The target is PBS lyase: MRYQQSAPMSRSEAETSLQSGDVESICETMVSLAFHDPDLEWVQEQCLMLSSHSDPRVRSVAATCLGHLARIHGNLDLTRVLPCLKALLLDSLTAGYAETALSDIRIFVHPLD

The starting antibody Fv, with its heavy and light chains each numbered sequentially: VH: EVQLVQSGAEVKKPGSSVKVSCKASGGTSTVTGDSWVRQAPGQGLEWMGGILSYNGKTNYAQKFQGRVTITADESTSTAYMELSSLRSEDTAVYYCARIEVPLDSTFITETSWGQGTLVTVSS VL: NFMLTQPHSVSESPGKTVTISCTRSSGSIGDSFVYWYQQRPGSAPTTVIYRNNERPSGVPDRFSGSIDSSSNSASLTISGLKTEDEADYYCQSSEGGGLGGVFGGGTKLTVL

A model of the two together, with the target as the first chain:
């Protein structure tokens, strides 16, 4: 609920934050991009890159945001996103977030009716 | 069903290195997590580290950080574990283990184990 | 950084039920998956329980796994004990990013 109230952010501010090394800034930025930036392809790319981040909190937010993109846009590049989320299932620290994101994809992107 | 076959037993001198291979066959999976686990004589299982097939990311137990290197060669379906600066207490059976997520499902498979590779470190 | 503690040995008669505990020293046992492995002498381990309570194909339903948050532990329960169940049993749980992690010290099960 409260995360749906994150403020919009400029592309330049977002790019600076994503390169910052500050975990809290990175996570907050990803949530803002997932909710507010209309460029699905660019935001999806940021999620995919951050899914291999050294900090598991960043990887978990990347997974969560892929689920948000599925819900908001009804579309994702499943050829790239599914292997990413499945790799996060193998990591006990991120598996729950990956399961939630896969459930969102199933509901909103529809390989299933 | 995936099967893991490891390289043969080795006898090494202290201070040298060993590289154990683990070849996978028979599976249909494309996303895997491979782990290396050792067992000293009469002792329990000890996790050393692992690698994700998706992006090659490794994670190592702190005890082995700096001495262990885990790699994978997707073209041969083979994972490797190299342990350097060997000591007598590194004498153990070394196992590879694999968990998979088939691309046609979200089900995580049970762990498959290699047969083990005895590494003996003696002067 | 945590330890998993198992009893060193347990014994029970054929046909009876045994429970092997796996207690986590810090952090919550319920926050990560618990695996159970069986190992006979001279053999590689095999999986009897994965993801807390799931059985691989070919593992009899007399093997079950459970989690108890109040004692911060996992348990492997084997009912209807058979002599072929005699083996070492290890639990495993993870924390710290990746595919595996901490093993319990192992429990020798003797079926008398």
């Amino acid at each position: 609920m409260r995360y749906q109230q994150s403020a919009p952010m400029s592309r330049s501010e977002a790019e600076t934050s994503l390169q910052s090394g500050d975990v809290e800034s990175i996570c907050e930025t990803m949530v803002s991009l997932a909710f507010h930036d209309p460029d699905l392809e660019w935001v999806q790319e940021q999620c995919l890159m951050l899914s291999s981040h050294s900090d598991p909190r960043v990887r978990s937010v990347a997974a969560t945001c892929l689920g948000h993109l599925a819900r908001i846009h009804g579309n994702l590049d499943l050829t790239r996103v599914l292997p990413c989320l499945k790799a996060l299932l193998l990591d006990s620290l991120t598996a729950g977030y990956a399961e939630t994101a896969l459930s969102d994809i199933r509901i909103f992107v529809h390989p299933l009716d | 069903e995936v099967q893991l076959v490891q390289s043969g037993a080795e006898v090494k001198k202290p201070g040298s290195s060993v590289k154990v291979s683990c070849k996978a066959s028979g599976g249909t999976s494309t996303v895997t997590g491979d782990s290396w686990v050792r067992q000293a004589p009469g002792q329990g299982l000890e996790w050393m580290g692992g690698i994700l097939s998706y992006n090659g990311k490794t994670n190592y137990a702190q005890k082995f950080q700096g001495r262990v290197t885990i790699t994978a060669d997707e073209s041969t379906s083979t994972a490797y574990m190299e342990l350097s600066s060997l000591r007598s207490e590194d004498t153990a059976v070394y196992y590879c283990a694999r968990i998979e997520v088939p691309l046609d499902s979200t089900f995580i498979t049970e762990t498959s184990w290699g047969q083990g590779t005895l590494v003996t470190v003696s002067s | 950084n945590f330890m998993l503690t198992q009893p060193h040995s347990v014994s029970e008669s054929p046909g009876k039920t045994v429970t092997i505990s796996c207690t986590r020293s810090s952090g919550s046992i319920g926050d990560s998956f618990v695996y159970w492995y069986q190992q006979r002498p001279g053999s590689a381990p095999t999986t009897v329980i994965y993801r807390n309570n799931e059985r691989p194909s070919g593992v009899p339903d007399r093997f079950s796994g459970s989690i108890d948050s109040s004692s911060n532990s996992a348990s492997l329960t084997i009912s209807g004990l058979k002599t072929e169940d005699e083996a070492d049993y290890y639990c495993q749980s993870s924390e710290g990013g990746g595919l595996g992690g901490v093993f319990g010290g192992g429990t020798k099960l003797t079926v008398l």

All structures, and all gains or losses in binding, are computed rather than measured.

Trial 1. Is heavy Thr30→Ser a good idea or a bad idea for binding?

Result: A good idea; predicted affinity rises, and this variant becomes the running best. The mutation removes a methyl group in CDR-H1, where neither residue makes steady contact with the target. Elsewhere, heavy Asn55 gains a hydrogen bond to target Ser52, and heavy Leu103 trades its backbone hydrogen bond to target Lys86 for packing against target Pro83. The benefit therefore seems indirect.

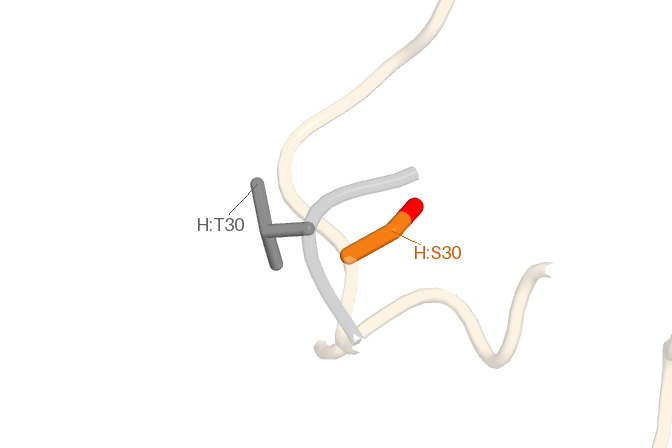
Heavy Thr30→Ser, with the old side chain gray and the new one orange; target residues, blue in close-ups, are too distant to appear here. In every panel, a dashed line is a polar contact in that particular model; the description keeps to bonds found in a majority of the models.

Trial 2. How does heavy Tyr54→Asn alter the interaction with the target?

Result: It leaves predicted binding about the same, and the running best keeps tyrosine. In CDR-H2, the aromatic ring lies against Pro83, Cys84 and Ala87 of a target helix. The smaller asparagine reaches only Pro83, and heavy Asn55 loses its bond to target Ser52. These lost contacts apparently matter little here.

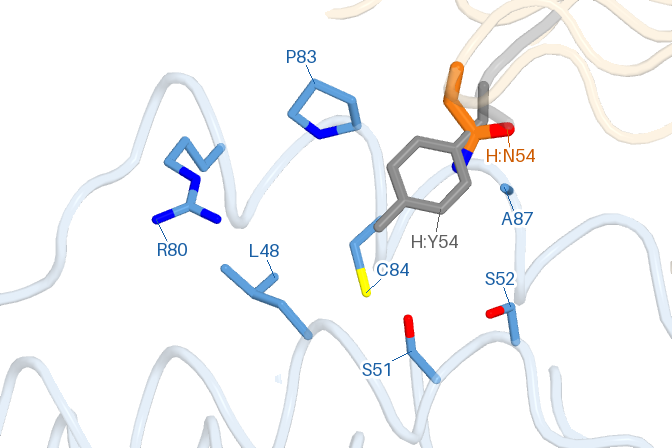
Heavy Tyr54→Asn, with nearby target residues including Ser52, Pro83, Cys84 and Ala87.

Trial 3. Does the light Gly100→Pro variant bind more tightly than the running best?

Result: Yes, it is predicted to bind more tightly, and the mutation is carried forward. Neither residue at this CDR-L3 position has a steady target contact, so the contacts do not explain the gain. Proline restricts a backbone that glycine leaves flexible, which may steady the loop.

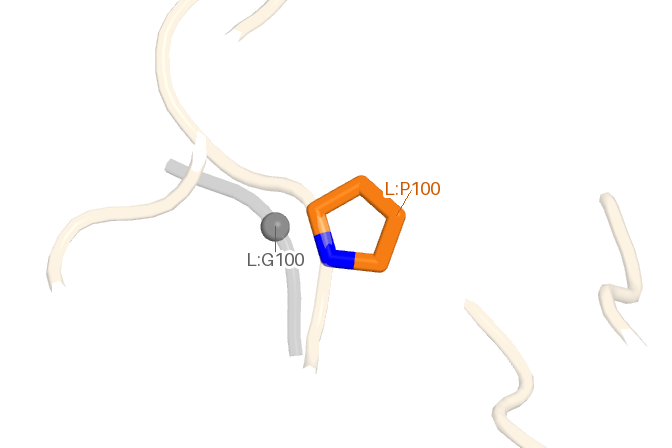
Light Gly100→Pro, with no target residue near enough to show.

Trial 4. Which binds more strongly, heavy Leu103→Tyr or the running best?

Result: The running best is predicted to be stronger and stays in place. Leucine in CDR-H3 rests against target Pro83 and Lys86, whereas tyrosine makes a backbone hydrogen bond to Lys86 instead. Heavy Ile99, Thr106 and Ile108 gain packing against target leucines, but light Phe33 loses target Leu90 and Asp91. In this setting, the new contacts seem not to repay the losses.

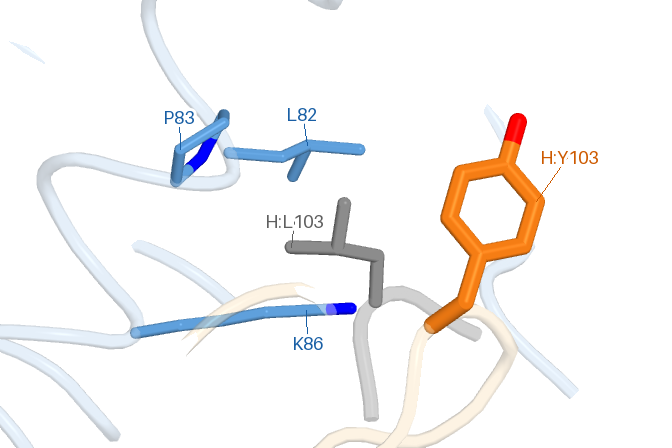
Heavy Leu103→Tyr beside target Leu82, Pro83 and Lys86.

Trial 5. Is heavy Ser105→Glu + light Asp31→Ser + light Phe33→Tyr tolerated without loss of affinity?

Result: No, predicted affinity falls sharply, and the set is dropped. In CDR-L1, light Phe33 sits against target Leu90, Asp91, Ser92 and Ala95, while the more polar tyrosine only grazes that region. Light Ser31 keeps the backbone bond to target Ser92 but loses the packing against Leu93. Heavy Glu105 gains a backbone bond to target Lys86, and light Arg51 loses its salt bridge to target Glu99. The weakened light-chain contacts may explain the fall, though no single mutation can be blamed.

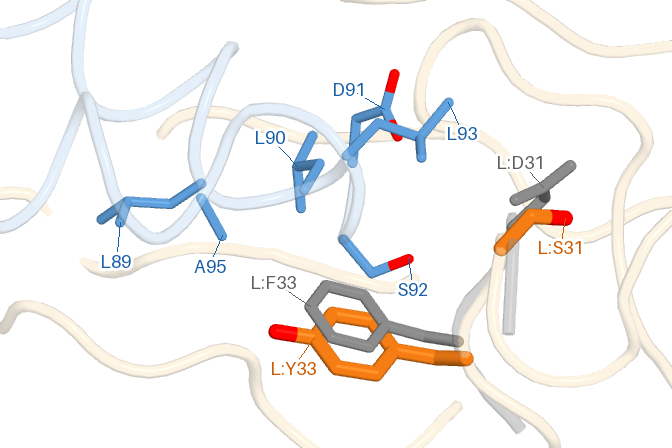
Light Phe33→Tyr + light Asp31→Ser beside target Leu89 through Leu93 and Ala95.

Trial 6. Is heavy Ser105→Gly a good or a bad move for binding?

Result: A bad move; modelled binding drops, so serine stays. This CDR-H3 serine only brushes target Arg106 and Asp113. With glycine, the backbones of heavy residues 105 and 103 both bond to target Lys86, but heavy Leu103 stops packing against target Pro83 and Lys86. A more flexible loop may cost more than the added contacts return.

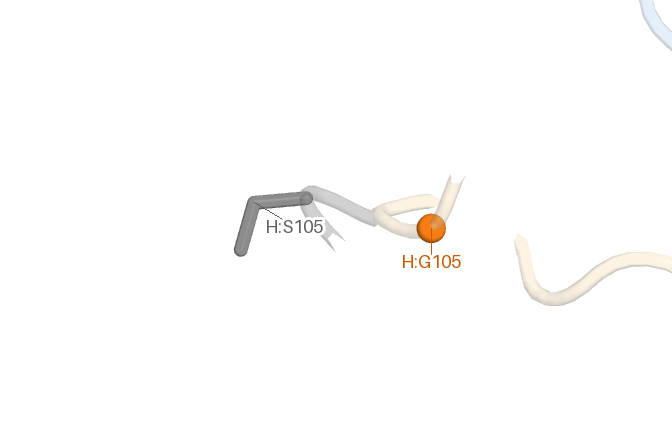
Heavy Ser105→Gly, with the old binder laid onto the new pose and no target residue close enough to draw.

Trial 7. What does heavy Val31→Ile + heavy Asp104→Glu + light Tyr35→Trp do to the interaction?

Result: The predicted interaction is greatly diminished, and none of these is kept. Heavy Ile31 touches the same target residues as valine: Pro83, Lys86 and Ala87. Heavy Glu104 loses the backbone bond that aspartate makes to target Lys86, and light Trp35 loses tyrosine's faint contact with target Leu90. Light Phe33 also comes away from target Leu90 and Asp91. Each mutation adds bulk while keeping similar chemistry, so crowding is plausible, but their effects cannot be separated.

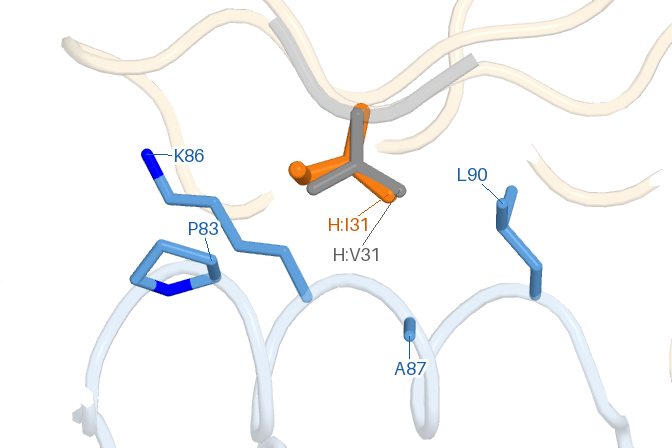
Heavy Val31→Ile beside target Pro83, Lys86, Ala87 and Leu90.

Trial 8. Does heavy Gly33→Tyr + heavy Leu103→Tyr + heavy Ile108→Val bind more tightly than the running best?

Result: Yes, predicted binding is far tighter, and all three mutations enter the running best. In CDR-H3, heavy Val108 settles against target Leu89 and Leu90, where isoleucine has no steady contact in the preceding design. Heavy Tyr33 in CDR-H1 just reaches target Leu90, and heavy Tyr103 again exchanges packing for a backbone bond to target Lys86. Heavy Ser30, Ile99 and Thr106 gain packing against target Lys86, Leu90 and Leu102, respectively.

Better coverage of the target's nonpolar leucines may contribute, although trial 4 shares several of these changes. Since heavy Leu103→Tyr alone is unfavorable, the gain appears to need one or both of its companions.

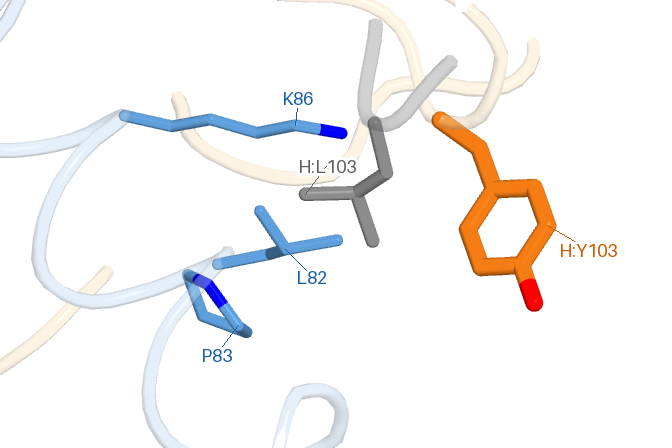
Heavy Leu103→Tyr in the combined variant, beside target Leu82, Pro83 and Lys86.

Trial 9. How does heavy Tyr54→Thr + light Asp31→Phe + light Leu99→Tyr rank against the running best?

Result: The running best is predicted to bind much more strongly and is retained. Heavy Thr54 keeps target Pro83 but gives up Cys84 and Ala87. Light Phe31 loses the backbone bond to target Ser92, while light Tyr99 preserves leucine's contacts with target Leu90 and Asp91. A similar loss at heavy 54 is harmless in trial 2, which casts some suspicion on light Phe31 without isolating it.

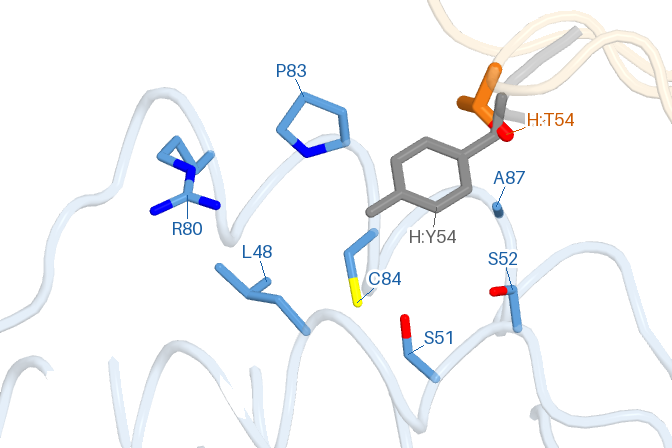
Heavy Tyr54→Thr, with target residues including Ser52, Pro83, Cys84 and Ala87.

Trial 10. Can the binder take heavy Val31→Met without losing affinity?

Result: No, computed affinity is lost, and valine remains. The longer methionine keeps the CDR-H1 contacts with target Pro83, Lys86 and Ala87 and extends to Leu90. Heavy Tyr103 also gains packing, but heavy Ile99 loses target Leu90, and heavy Ser30 and Asn55 lose their contacts. Compact valine may fit this helix face with less disturbance to its neighbors.

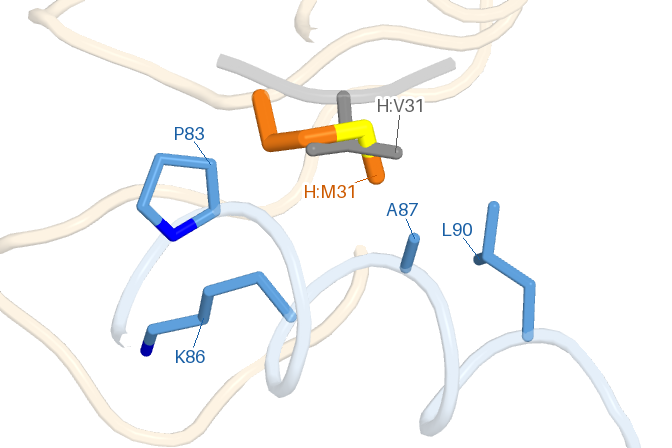
Heavy Val31→Met beside target Pro83, Lys86, Ala87 and Leu90.

Trial 11. Light Leu99→Asp: good idea or bad idea?

Result: Bad idea; predicted binding drops, and the mutation is set aside. Leucine in CDR-L3 lies against target Leu90 and Asp91, while aspartate only skims target Leu93. Neighboring light Gly98 loses its hydrogen bonds to target Ser92. A short, negatively charged side chain is probably a poor partner for a nonpolar leucine and another acid.

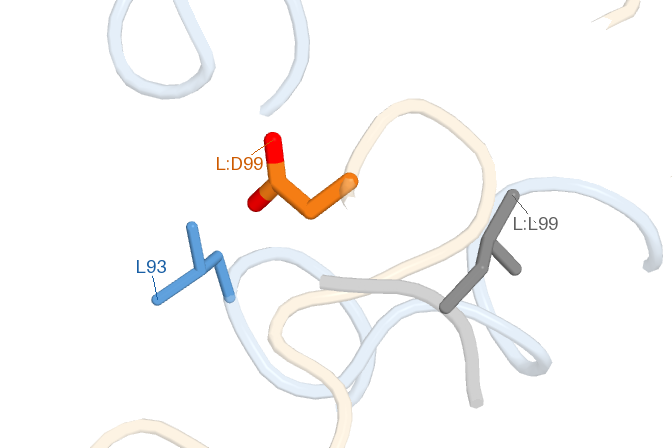
Light Leu99→Asp near target Leu93, with the old binder laid onto the new pose.

Trial 12. How does heavy Tyr54→Arg + light Gly96→Pro + light Gly98→Ala change the interaction?

Result: The modelled interaction is much weaker, so the running best stands. Heavy Arg54 retains tyrosine's packing and adds hydrogen bonds to target Ser51 and Ser52. Light Pro96, like glycine, has only a glancing contact with target Leu93. Light Ala98, however, loses the backbone bonds to target Ser92. Glycine permits backbone shapes that other residues resist, so an altered CDR-L3 is a possible cause, though the mutations are not tested separately.

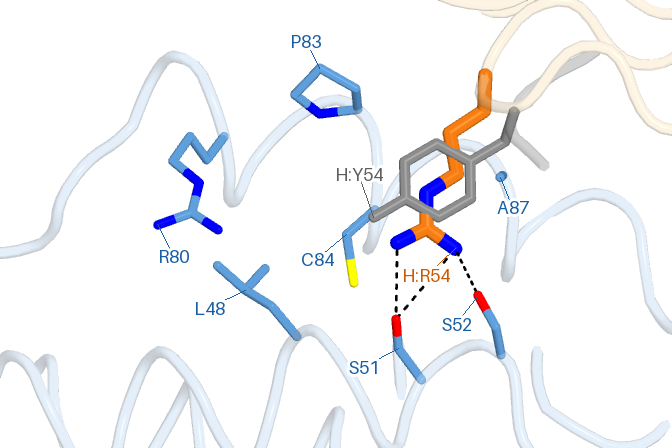
Heavy Tyr54→Arg, with target residues including Ser51, Ser52, Pro83, Cys84 and Ala87.

Trial 13. Does heavy Ser29→Ala + heavy Phe107→Ser + light Leu99→Pro hold the target more tightly than the running best?

Result: No, binding is expected to be far weaker, and nothing is carried forward. Heavy position 29 has no steady contact either way, and heavy Ser107 loses phenylalanine's slight touch on target Asp113. Light Pro99 gives up leucine's packing and scarcely reaches target Leu90, which heavy Ile99 also leaves. Reduced coverage of Leu90 would agree with trial 11, but the heavy-chain mutations may contribute too.

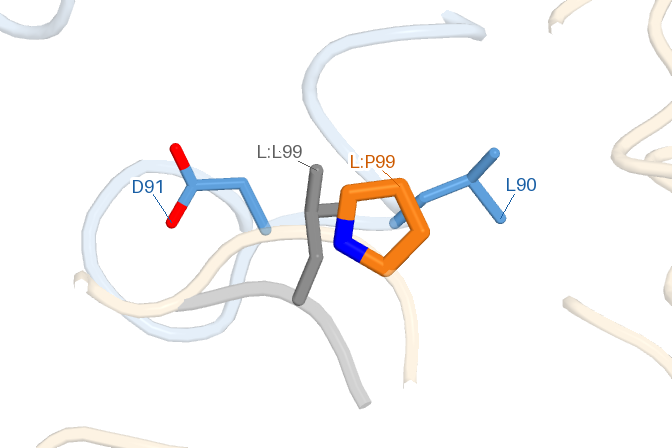
Light Leu99→Pro beside target Leu90 and Asp91.

Trial 14. Which is the stronger binder, light Leu99→Phe or the running best?

Result: Neither; they look equivalent in the prediction, and leucine stays. Phenylalanine covers target Leu90 and Asp91 just as leucine does. Set beside the aspartate variant, this suggests that the position needs a sizable nonpolar side chain, with no extra reward for a ring.

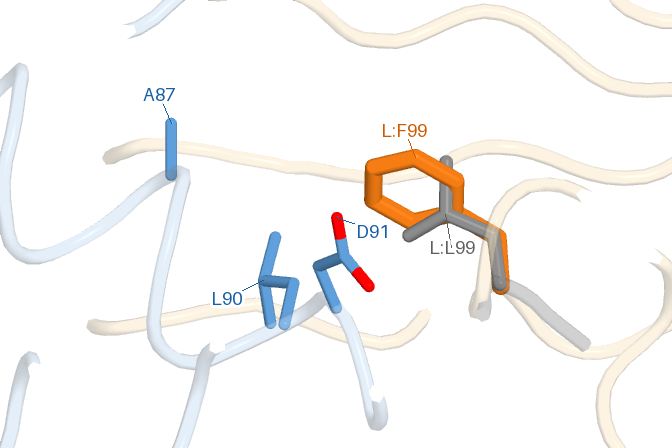
Light Leu99→Phe beside target Ala87, Leu90 and Asp91.

Trial 15. Is light Asp31→Thr tolerated without loss of affinity?

Result: Yes, predicted affinity is essentially unchanged, and the running best keeps aspartate. Both residues bond to target Ser92 through their backbone, which probably explains why the negative charge is dispensable here.

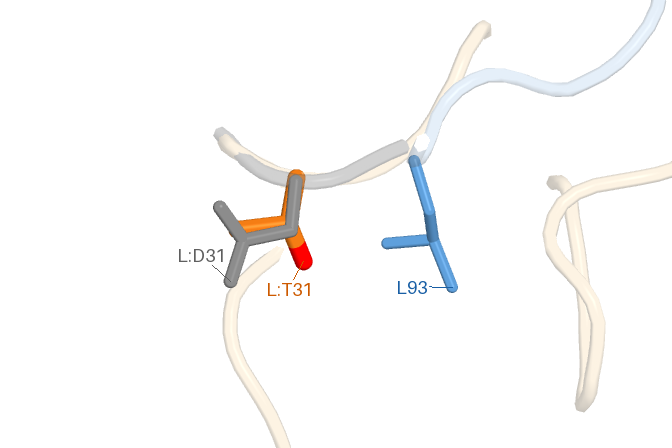
Light Asp31→Thr near target Leu93.

Trial 16. Is heavy Ser30→Asn + heavy Tyr33→Thr + light Asp31→Ser good or bad for binding?

Result: Bad; predicted binding falls steeply, and the running best is unchanged. Heavy Asn30 loses serine's packing against target Lys86. Heavy Thr33 still grazes target Leu90, and light Ser31 keeps the backbone bond to target Ser92. Elsewhere, heavy Ile99 leaves target Leu90, and heavy Asn55 and Thr106 lose hydrogen bonds to target Ser52 and Arg106, respectively. The direct changes look too small for such a fall, so the mutations may act through neighboring loops.

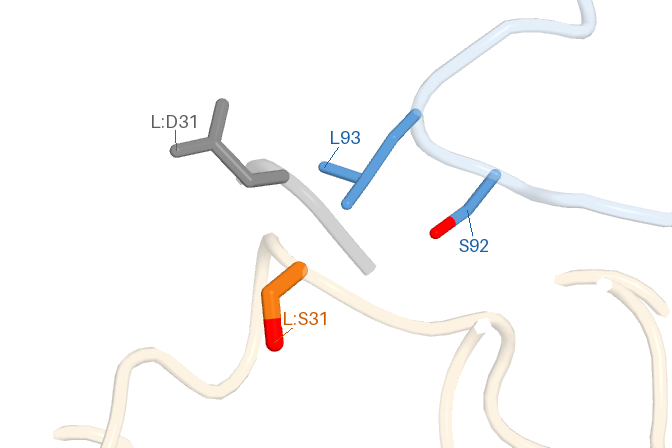
Light Asp31→Ser beside target Ser92 and Leu93.

The best design overall comes from trial 8 and is predicted to bind far better than the start. It carries heavy Thr30→Ser + heavy Gly33→Tyr + heavy Leu103→Tyr + heavy Ile108→Val + light Gly100→Pro.

Its sequence is: VH: EVQLVQSGAEVKKPGSSVKVSCKASGGTSSVTYDSWVRQAPGQGLEWMGGILSYNGKTNYAQKFQGRVTITADESTSTAYMELSSLRSEDTAVYYCARIEVPYDSTFVTETSWGQGTLVTVSS VL: NFMLTQPHSVSESPGKTVTISCTRSSGSIGDSFVYWYQQRPGSAPTTVIYRNNERPSGVPDRFSGSIDSSSNSASLTISGLKTEDEADYYCQSSEGGGLPGVFGGGTKLTVL

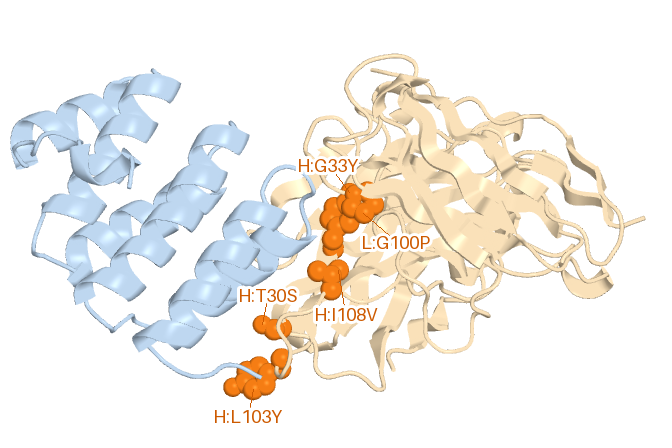
The whole final complex, with the target pale blue, the binder pale orange and the side chains that differ from the start as orange spheres.

For this target, the predictions favor nonpolar coverage of the helix from Pro83 to Leu90. Heavy Val31 and Tyr54 lie against target Pro83 and Ala87, while heavy Ile99, Val101 and Val108 and light Leu99 gather around target Leu90. Compact valine is preferred at heavy 31, leucine or phenylalanine suits light 99, and heavy 54 accepts asparagine as well as tyrosine. Heavy Tyr33, Tyr103 and Val108 are supported only as a set.

Much of the polar recognition comes from the binder's backbone, so loop shape appears to matter. Heavy Pro102, Tyr103 and Ser105 bond this way to target Lys86, and light Asp31 and Gly98 to target Ser92, with threonine serving equally well at light 31. Among side chains, light Arg51 pairs with target Glu99, heavy Thr106 bonds to target Arg106 and Asp113, and light Phe33 rests against target Ser92 and Ala95. Heavy Ser30 and light Pro100 are favored despite making no steady contact when introduced.

The predictions argue against aspartate at light 99, methionine at heavy 31, glycine at heavy 105 and tyrosine at heavy 103 on its own. They also suggest caution in replacing light Gly98 or Phe33, although that evidence comes only from combined mutations.